# Fitting a nanobody to a Marinomonas Hpt domain

How can a binder cover oily side chains while satisfying the charged groups beside them? That is the problem at this site on an Hpt domain-containing protein from Marinomonas, a mostly helical surface where leucine, valine and phenylalanine lie among glutamates, lysine and arginine.

Target sequence: MEEQENLIFDKASFHSRMGHNVQLISIVSKEFVKEASVQLEELKAISETGNRLDISRQAHKLKGSSAEVAGNRMQNVAFSLEQSAKRPESEVSQDTLIEKVVLLEQAFLELKKEIEQNA

Starting nanobody: QVQLVESGGGLVQAGGSLRLSCAASGFTFRRYLMGWYRQAPGKEREFVAAIEDISGDTYYADSVKGRFTISRDNAKNTVYLQMNSLKPEDTAVYYCAVLPLGSSDGPVFRFYWGQGTQVTVSS

Predicted structure:
């Protein structure tokens, strides 16, 4: 249970959700990678503005997208960024938010690799 | 906001047929899948069938291939599941679902779910 809560990719959960249908798994996986890549590029651009509300909103989108493919680790990092961006700079610095954006991109790249290897 | 309204559930004898409908509204996704999942008591929700809106490509769980047919009325944004040769193991709550597959006016990659309709197949 705890190990699955931070898995890079909960393959069993995602494949079950897709009915173990090879074609459906492939199309949904590819669309996730495409959409999450766009959302991350947008997040990086938003993070350069320093707009914390927009950072939180974009992190929320990435959290939801990663959850749909059972990307638990990416989901957890996105949640952390979302919550941190809701706090004032006196509590969580802008540098810390940027660091979490980097961590989120790394988590996405790990998830992408796992999805592509297990397709 | 996305709304999915299922209809057509009910009680039917084994070997019988039933047709489910799902009307979708409240979204402007350019490309998406619509389809059906089902959940029997004490089991996890499982995929049944899906159809892509533009290509018309269909996908089926192995357990229903040859017995169920998914189709779509593009003009009404409505999807149908024709269920033939029904078995007691098909008994479940059937849920309509949408999964966006591409970008449109700021899409979010997520599933959308209906409320569910009960299908009961008696032996």
């Amino acid at each position: 249970m705890e190990e699955q809560e931070n898995l890079i990719f909960d393959k069993a959960s995602f494949h079950s959700r897709m009915g173990h249908n090879v074609q459906l798994i492939s199309i949904v996986s590819k669309e996730f990678v495409k959409e999450a890549s766009v959302q991350l590029e947008e997040l990086k651009a938003i993070s350069e503005t320093g707009n914390r509300l927009d950072i939180s909103r974009q992190a929320h989108k990435l959290k939801g997208s990663s959850a749909e493919v059972a990307g638990n680790r990416m989901q957890n990092v996105a949640f952390s960024l979302e919550q941190s961006a809701k706090r004032p700079e006196s509590e969580v610095s802008q540098d810390t938010l940027i660091e979490k954006v980097v961590l989120l991109e790394q988590a996405f790249l790990e998830l992408k690799k796992e999805i592509e290897q297990n397709a | 906001q996305v709304q999915l309204v299922e209809s057509g559930g009910g009680l039917v004898q084994a070997g019988g047929s039933l047709r489910l409908s799902c009307a979708a509204s409240g979204f402007t996704f350019r490309r998406y899948l619509m389809g059906w999942y089902r959940q029997a008591p004490g089991k996890e929700r499982e995929f049944v069938a899906a159809i892509e809106d533009i290509s018309g490509d269909t996908y089926y769980a192995d357990s229903v291939k040859g017995r169920f047919t998914i189709s779509r009325d593009n003009a009404k944004n409505t999807v149908y599941l024709q269920m033939n040769s029904l078995k007691p193991e098909d008994t479940a709550v059937y849920y309509c679902a949408v999964l966006p597959l591409g970008s449109s006016d700021g899409p979010v990659f997520r599933f959308y779910w209906g409320q569910g309709t009960q299908v009961t197949v008696s032996s």

All structures and binding effects here are computed estimates, untested by experiment. Each round makes one or more swaps in the baseline, the best nanobody so far, whose binding loops are called CDR1, CDR2 and CDR3.

## Round 1: p.Ile54Gly

Q: Binder Ile54, in CDR2, has no lasting contact with the target. Does p.Ile54Gly affect binding at all?

A: Yes, it is predicted to strengthen binding, and it joins the baseline. Gly54 makes no lasting contact either, so the contacts leave the gain unexplained.

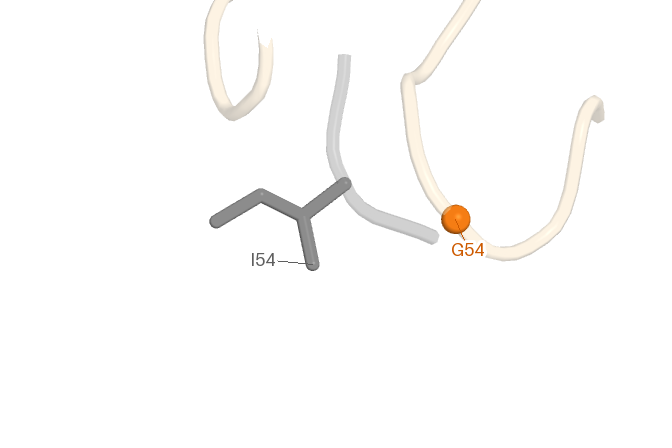
The p.Ile54Gly site, with old side chains gray, new ones orange and target residues blue, though none is near enough to draw here. The close-ups each come from a single predicted structure, whose polar contacts are dashed; a bond that most other predictions lack is treated as absent in the text.

## Round 2: p.Leu33Tyr

Q: Binder Leu33, in CDR1, rests against target Leu24. Does the p.Leu33Tyr variant hold on as well as before?

A: No, its predicted hold is far weaker, and the baseline stays. Tyr33 only grazes target Ile27, and binder Tyr59 also loses target Leu24, although CDR3 gains contacts with target Val28 and Ser65. The ring is probably too bulky for this spot.

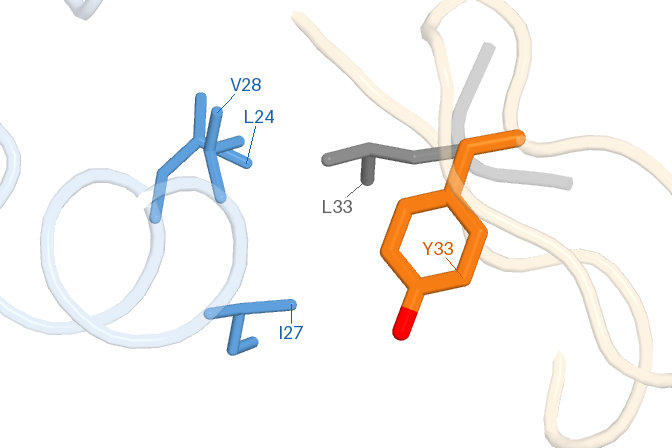
p.Leu33Tyr beside target Leu24, Ile27 and Val28.

## Round 3: p.Pro100Arg + p.Gly102Lys + p.Phe109Leu

Q: In the binder's CDR3, Pro100 touches target Glu68, Gly102 skims target Glu31 and Glu35, and Phe109 lies against target Val28, Glu31, Phe32, Ser65, Glu68 and Val69. After these swaps, how well does the nanobody bind?

A: Probably far less well, so none is kept. Arg100 has no stable partner, and Leu109 retains only target Val28, Phe32 and Glu68. Lys102 forms salt bridges with target Glu31 and Glu35 but sits near the like charge of target Lys34. No swap can be singled out for blame.

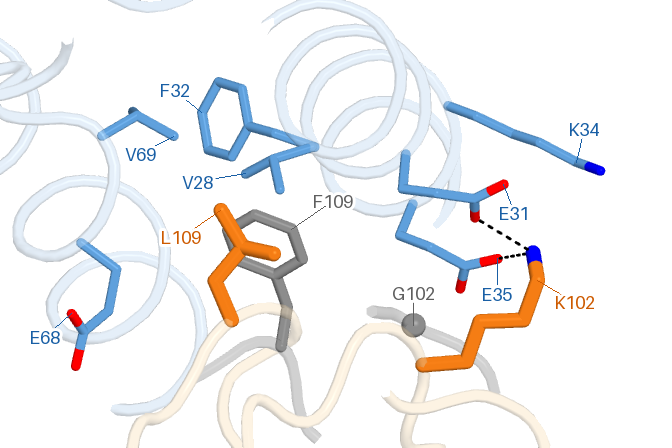
p.Phe109Leu and p.Gly102Lys with target Val28, Glu31, Phe32, Lys34, Glu35, Glu68 and Val69.

## Round 4: p.Tyr59Asn

Q: Binder Tyr59, in CDR2, covers target Asn21, Gln23 and Leu24. Compared with the baseline, does p.Tyr59Asn improve binding?

A: No, predicted binding declines sharply, and the swap is dropped. Asn59 reaches only target Asn21, and the nanobody shifts, rearranging its CDR3 contacts. The broad tyrosine ring may steady the binder in a way a short amide cannot.

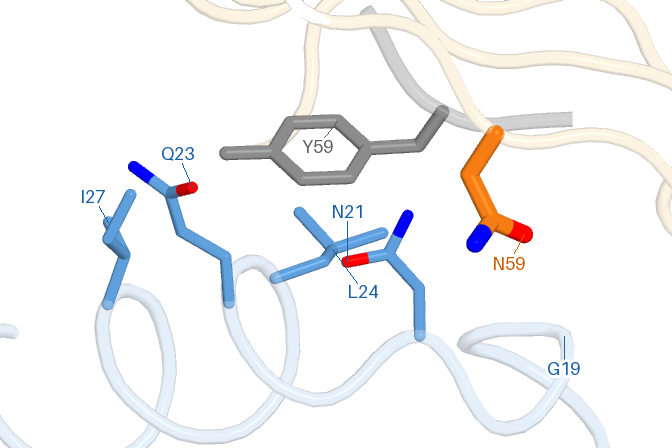
p.Tyr59Asn with target Gly19, Asn21, Gln23, Leu24 and Ile27.

## Round 5: p.Leu33Ile

Q: Binder Leu33 meets target Leu24. Does p.Leu33Ile, which moves the side chain's branch point, make any difference to binding?

A: Yes, modelled binding strengthens, and the swap is carried forward. Ile33 keeps target Leu24 and adds Ile27. Taken with the tyrosine result, this suggests that a compact aliphatic shape suits this nonpolar patch.

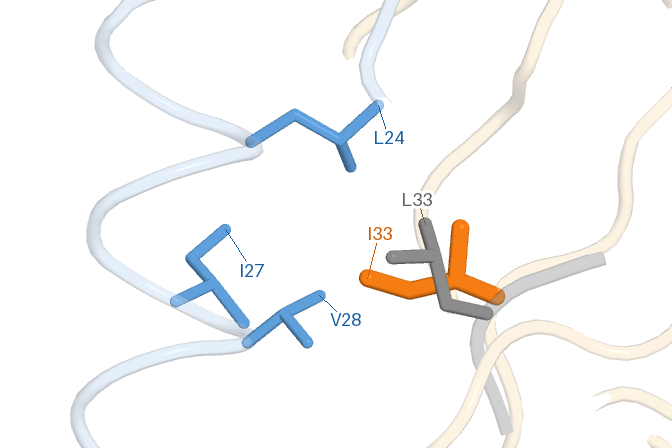
p.Leu33Ile beside target Leu24, Ile27 and Val28.

## Round 6: p.Phe109Met

Q: Binder Phe109 now sits among target Val28, Glu31, Phe32, Glu35, Ser65, Glu68 and Val69. Does the p.Phe109Met variant keep as good a grip?

A: No, its computed grip is much weaker, so phenylalanine stays. Met109 loses target Glu35, Glu68 and Val69. Although hydrophobic, its thin, flexible chain probably fills less of the space than a flat ring does.

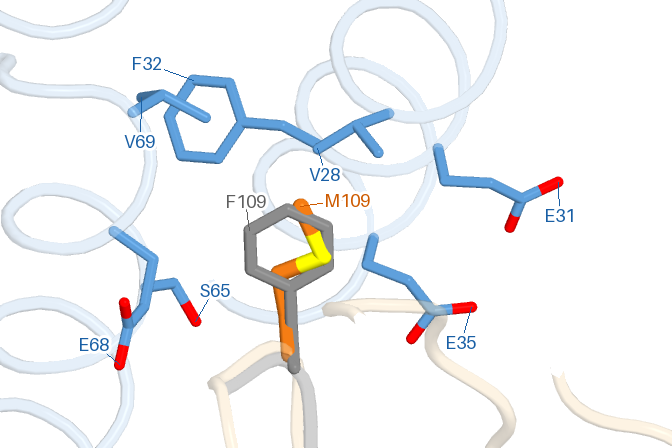
p.Phe109Met among target Val28, Glu31, Phe32, Glu35, Ser65, Glu68 and Val69.

## Round 7: p.Ser104Asp

Q: Binder Ser104, in CDR3, has no regular partner on the target. How well does the nanobody bind after p.Ser104Asp?

A: Probably about as well as before, and the baseline is unchanged. Asp104 also lacks a partner, which may be why its charge matters little. Elsewhere, binder Arg110 picks up target Gly64.

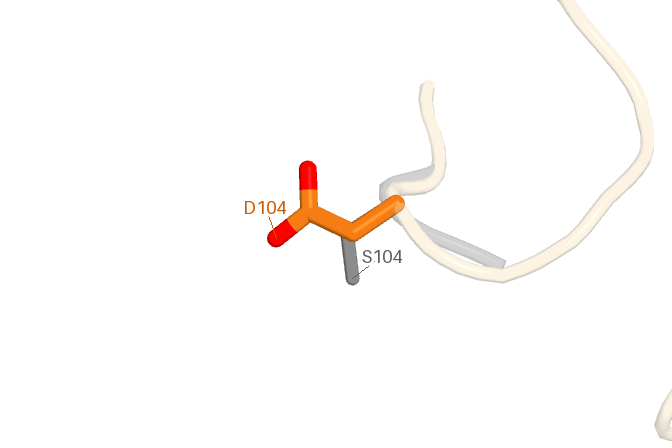
The p.Ser104Asp site, with no target residue near enough to draw.

## Round 8: p.Phe109Leu

Q: Binder Phe109 spans the target from Val28, Glu31, Phe32 and Glu35 to Ser65, Glu68 and Val69. Does p.Phe109Leu alone improve on the baseline?

A: No, predicted binding falls steeply, and the swap is discarded. Leu109 touches only target Phe32, Glu35 and Ser65, apparently lacking the ring's reach. This swap could account for the loss in round 3, though that does not clear its companions.

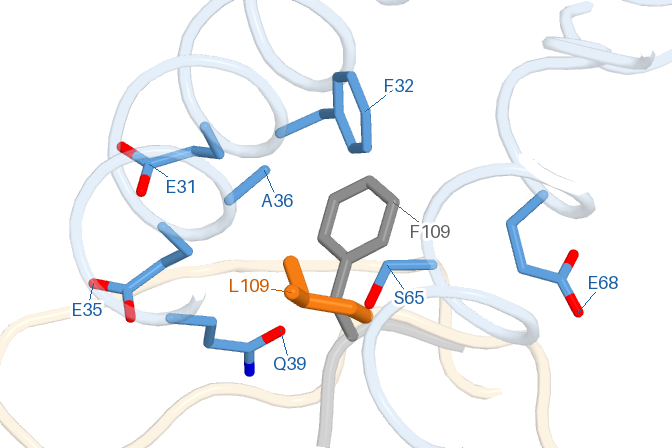
p.Phe109Leu with target Glu31, Phe32, Glu35, Ala36, Gln39, Ser65 and Glu68.

## Round 9: p.Leu101Val + p.Gly102Leu + p.Phe109Leu

Q: In CDR3, Leu101 leans on target Glu31, Gly102 brushes target Glu31 and Glu35, and Phe109 occupies the patch around target Phe32. Do these swaps together affect binding?

A: Yes, they are predicted to weaken it greatly and are not kept. The variant has no reliable placement on the target, so new contacts cannot be read. Leu109 is a likely contributor, given its effect alone.

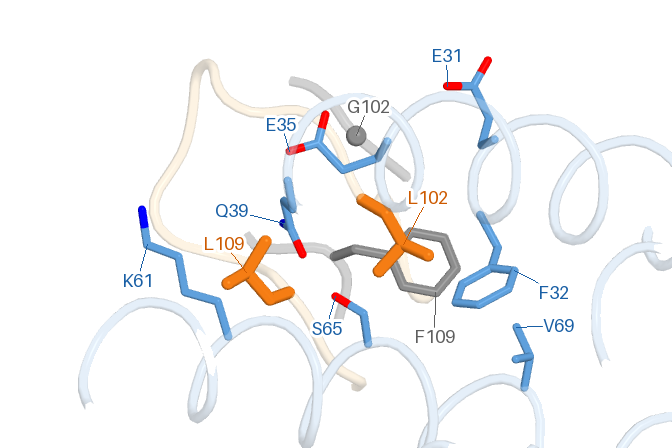
p.Phe109Leu and p.Gly102Leu with target Glu31, Phe32, Glu35, Gln39, Lys61, Ser65 and Val69.

## Round 10: p.Gly102Ser + p.Ser104Asp + p.Val108Ala

Q: Binder Gly102 skims target Glu31 and Glu35, while its CDR3 neighbours Ser104 and Val108 make no lasting contact. Does this variant hold on as well as before?

A: Yes, and it is predicted to do even better, so all three swaps enter the baseline. Ser102 nestles against target Glu31, Lys34 and Glu35, with a backbone hydrogen bond to Glu31 and a hydrogen bond to Glu35. Asp104 and Ala108 have no steady partners. Binder Phe109 loses target Val28, and binder Phe111 loses its packing against target Glu68. Serine's bonds plausibly explain the gain, but that swap is not tested alone.

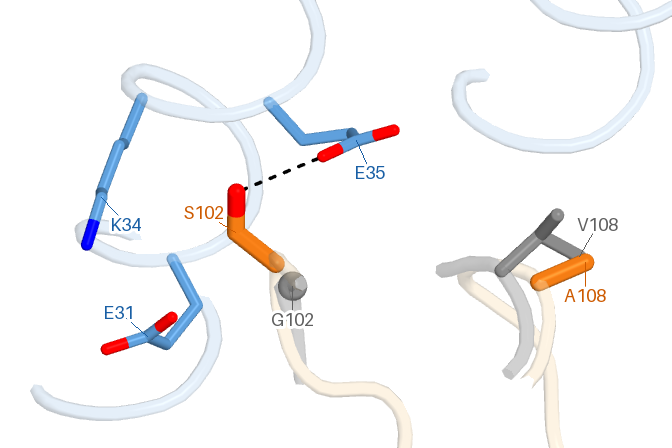
p.Gly102Ser and p.Val108Ala with target Glu31, Lys34 and Glu35.

## Round 11: p.Ser103His + p.Arg110His + p.Phe111Asn

Q: In CDR3, Ser103 grazes target Glu35, Arg110 lies along target Glu68, and Phe111 covers target Met18 while making a backbone hydrogen bond to Glu68. After these swaps, how well does the nanobody bind?

A: Probably much less well, and the baseline stands. No trustworthy bound arrangement emerges. Removing the ring over target Met18 may be costly, but the three effects cannot be separated.

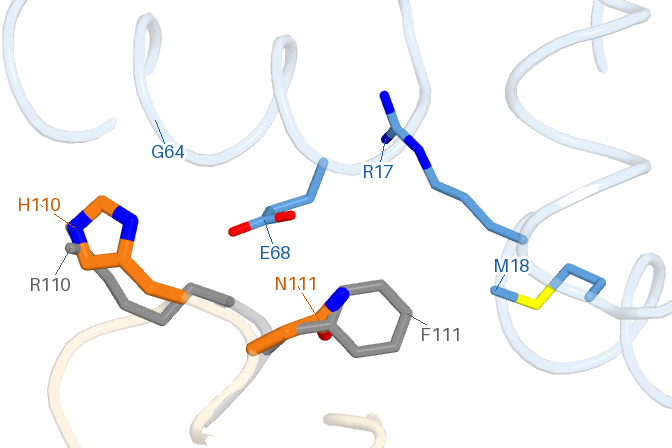
p.Phe111Asn and p.Arg110His, overlaid on the baseline's pose, with target Arg17, Met18, Gly64 and Glu68.

## Round 12: p.Phe109His

Q: Binder Phe109 contacts target Glu31, Phe32, Glu35, Ser65, Glu68 and Val69. Does the p.Phe109His version bind better than the baseline?

A: No, expected binding declines severely, and the swap is rejected. The complex is too uncertain to assign contacts. Histidine is aromatic but smaller and more polar, suggesting that a ring alone is not enough.

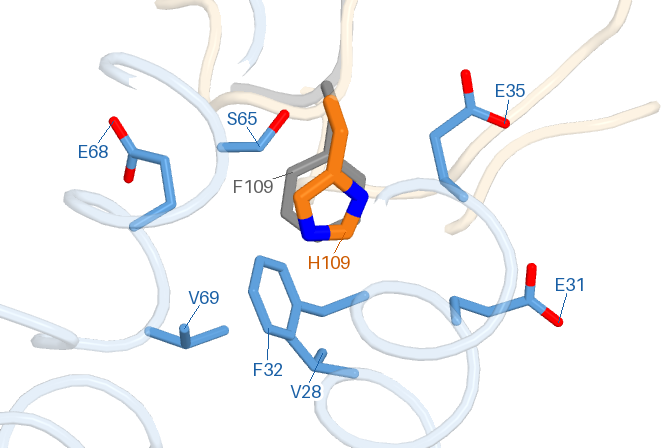
p.Phe109His with target Val28, Glu31, Phe32, Glu35, Ser65, Glu68 and Val69.

## Round 13: p.Phe109Leu

Q: Binder Phe109 still bridges the target stretches around Phe32 and Glu68. With Ser102 now in the binder, does p.Phe109Leu change binding?

A: Yes, it again greatly weakens predicted binding and is left out. Leu109 keeps target Glu31, Phe32 and Glu35 but loses Ser65, Glu68 and Val69. Contacts gained elsewhere, including a hydrogen bond from binder Ser102 to target Glu31, seem unable to compensate.

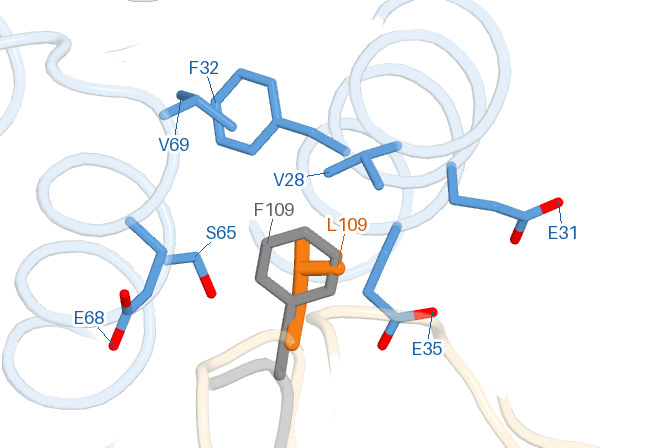
p.Phe109Leu among target Val28, Glu31, Phe32, Glu35, Ser65, Glu68 and Val69.

## Round 14: p.Ser102Glu

Q: Binder Ser102 hydrogen-bonds to target Glu31 and Glu35 and touches Lys34. Does the p.Ser102Glu variant hold the target equally well?

A: No, its modelled hold is far weaker, so serine stays. Glu102 forms a salt bridge with target Lys34, but gives up serine's hydrogen bonds and brings negative charge near target Glu31. Binder Ile33 and Leu99 also lose target Leu24. Repulsion and lost contacts probably outweigh the gains, which include a salt bridge from binder Arg31 to target Glu31.

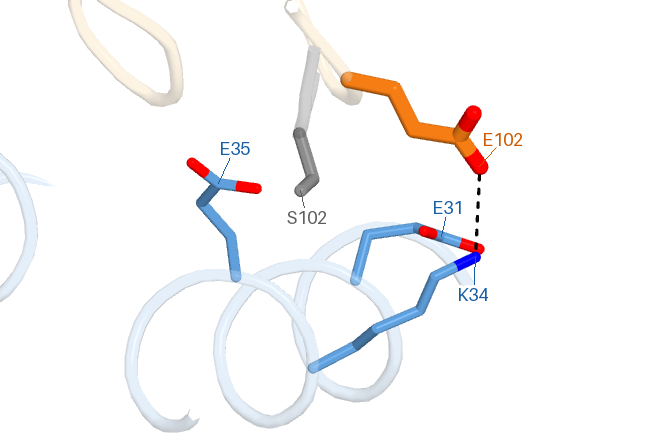
p.Ser102Glu beside target Glu31, Lys34 and Glu35.

## Round 15: p.Arg110Lys

Q: Binder Arg110 rests on target Glu68. How does binding fare after p.Arg110Lys?

A: It is probably about the same, and the baseline keeps arginine. Lys110 also rests on target Glu68, so either long, positive side chain seems to serve.

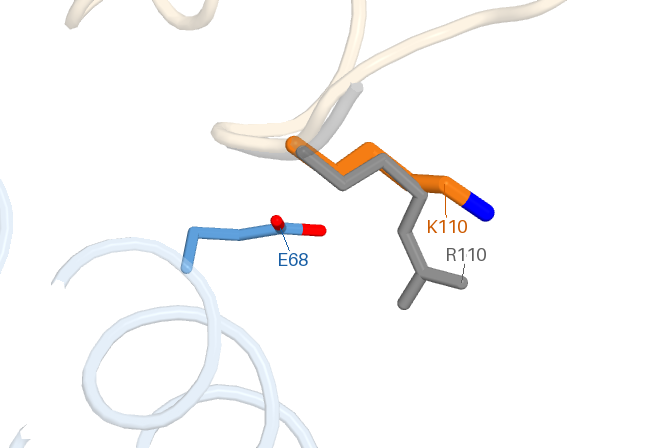
p.Arg110Lys beside target Glu68.

## The resulting design

The best design comes from round 10 and carries p.Leu33Ile + p.Ile54Gly + p.Gly102Ser + p.Ser104Asp + p.Val108Ala. It is predicted to bind far better than the starting nanobody, and its interface is modelled with confidence.

Final sequence: QVQLVESGGGLVQAGGSLRLSCAASGFTFRRYIMGWYRQAPGKEREFVAAIEDGSGDTYYADSVKGRFTISRDNAKNTVYLQMNSLKPEDTAVYYCAVLPLSSDDGPAFRFYWGQGTQVTVSS

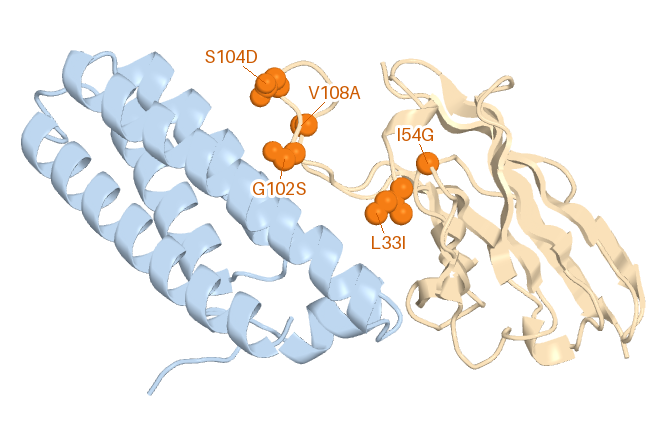
The whole final complex, with the target pale blue, the binder pale orange and side chains that differ from the start as orange spheres.

## What this target wants from a binder

The predictions favor a large, nonpolar aromatic ring at binder position 109, bridging the target surfaces around Phe32 and Val69. Near target Leu24, they favor compact isoleucine at binder position 33 and broad tyrosine at 59. At binder position 102, a small, neutral hydrogen-bonding residue appears to suit target Glu31 and Glu35. Glycine is preferred at binder position 54, for reasons the contacts do not show.

The modelled interface also uses binder Phe47 and Phe111 against target Met18, and a hydrogen bond from binder Tyr37 to the backbone of target Arg17, though none is tested alone. Binder position 104 accepts serine or aspartate, and 110 accepts arginine or lysine.

In the binder, the predictions argue against tyrosine at 33, asparagine at 59, glutamate at 102, and leucine, methionine or histidine in place of Phe109.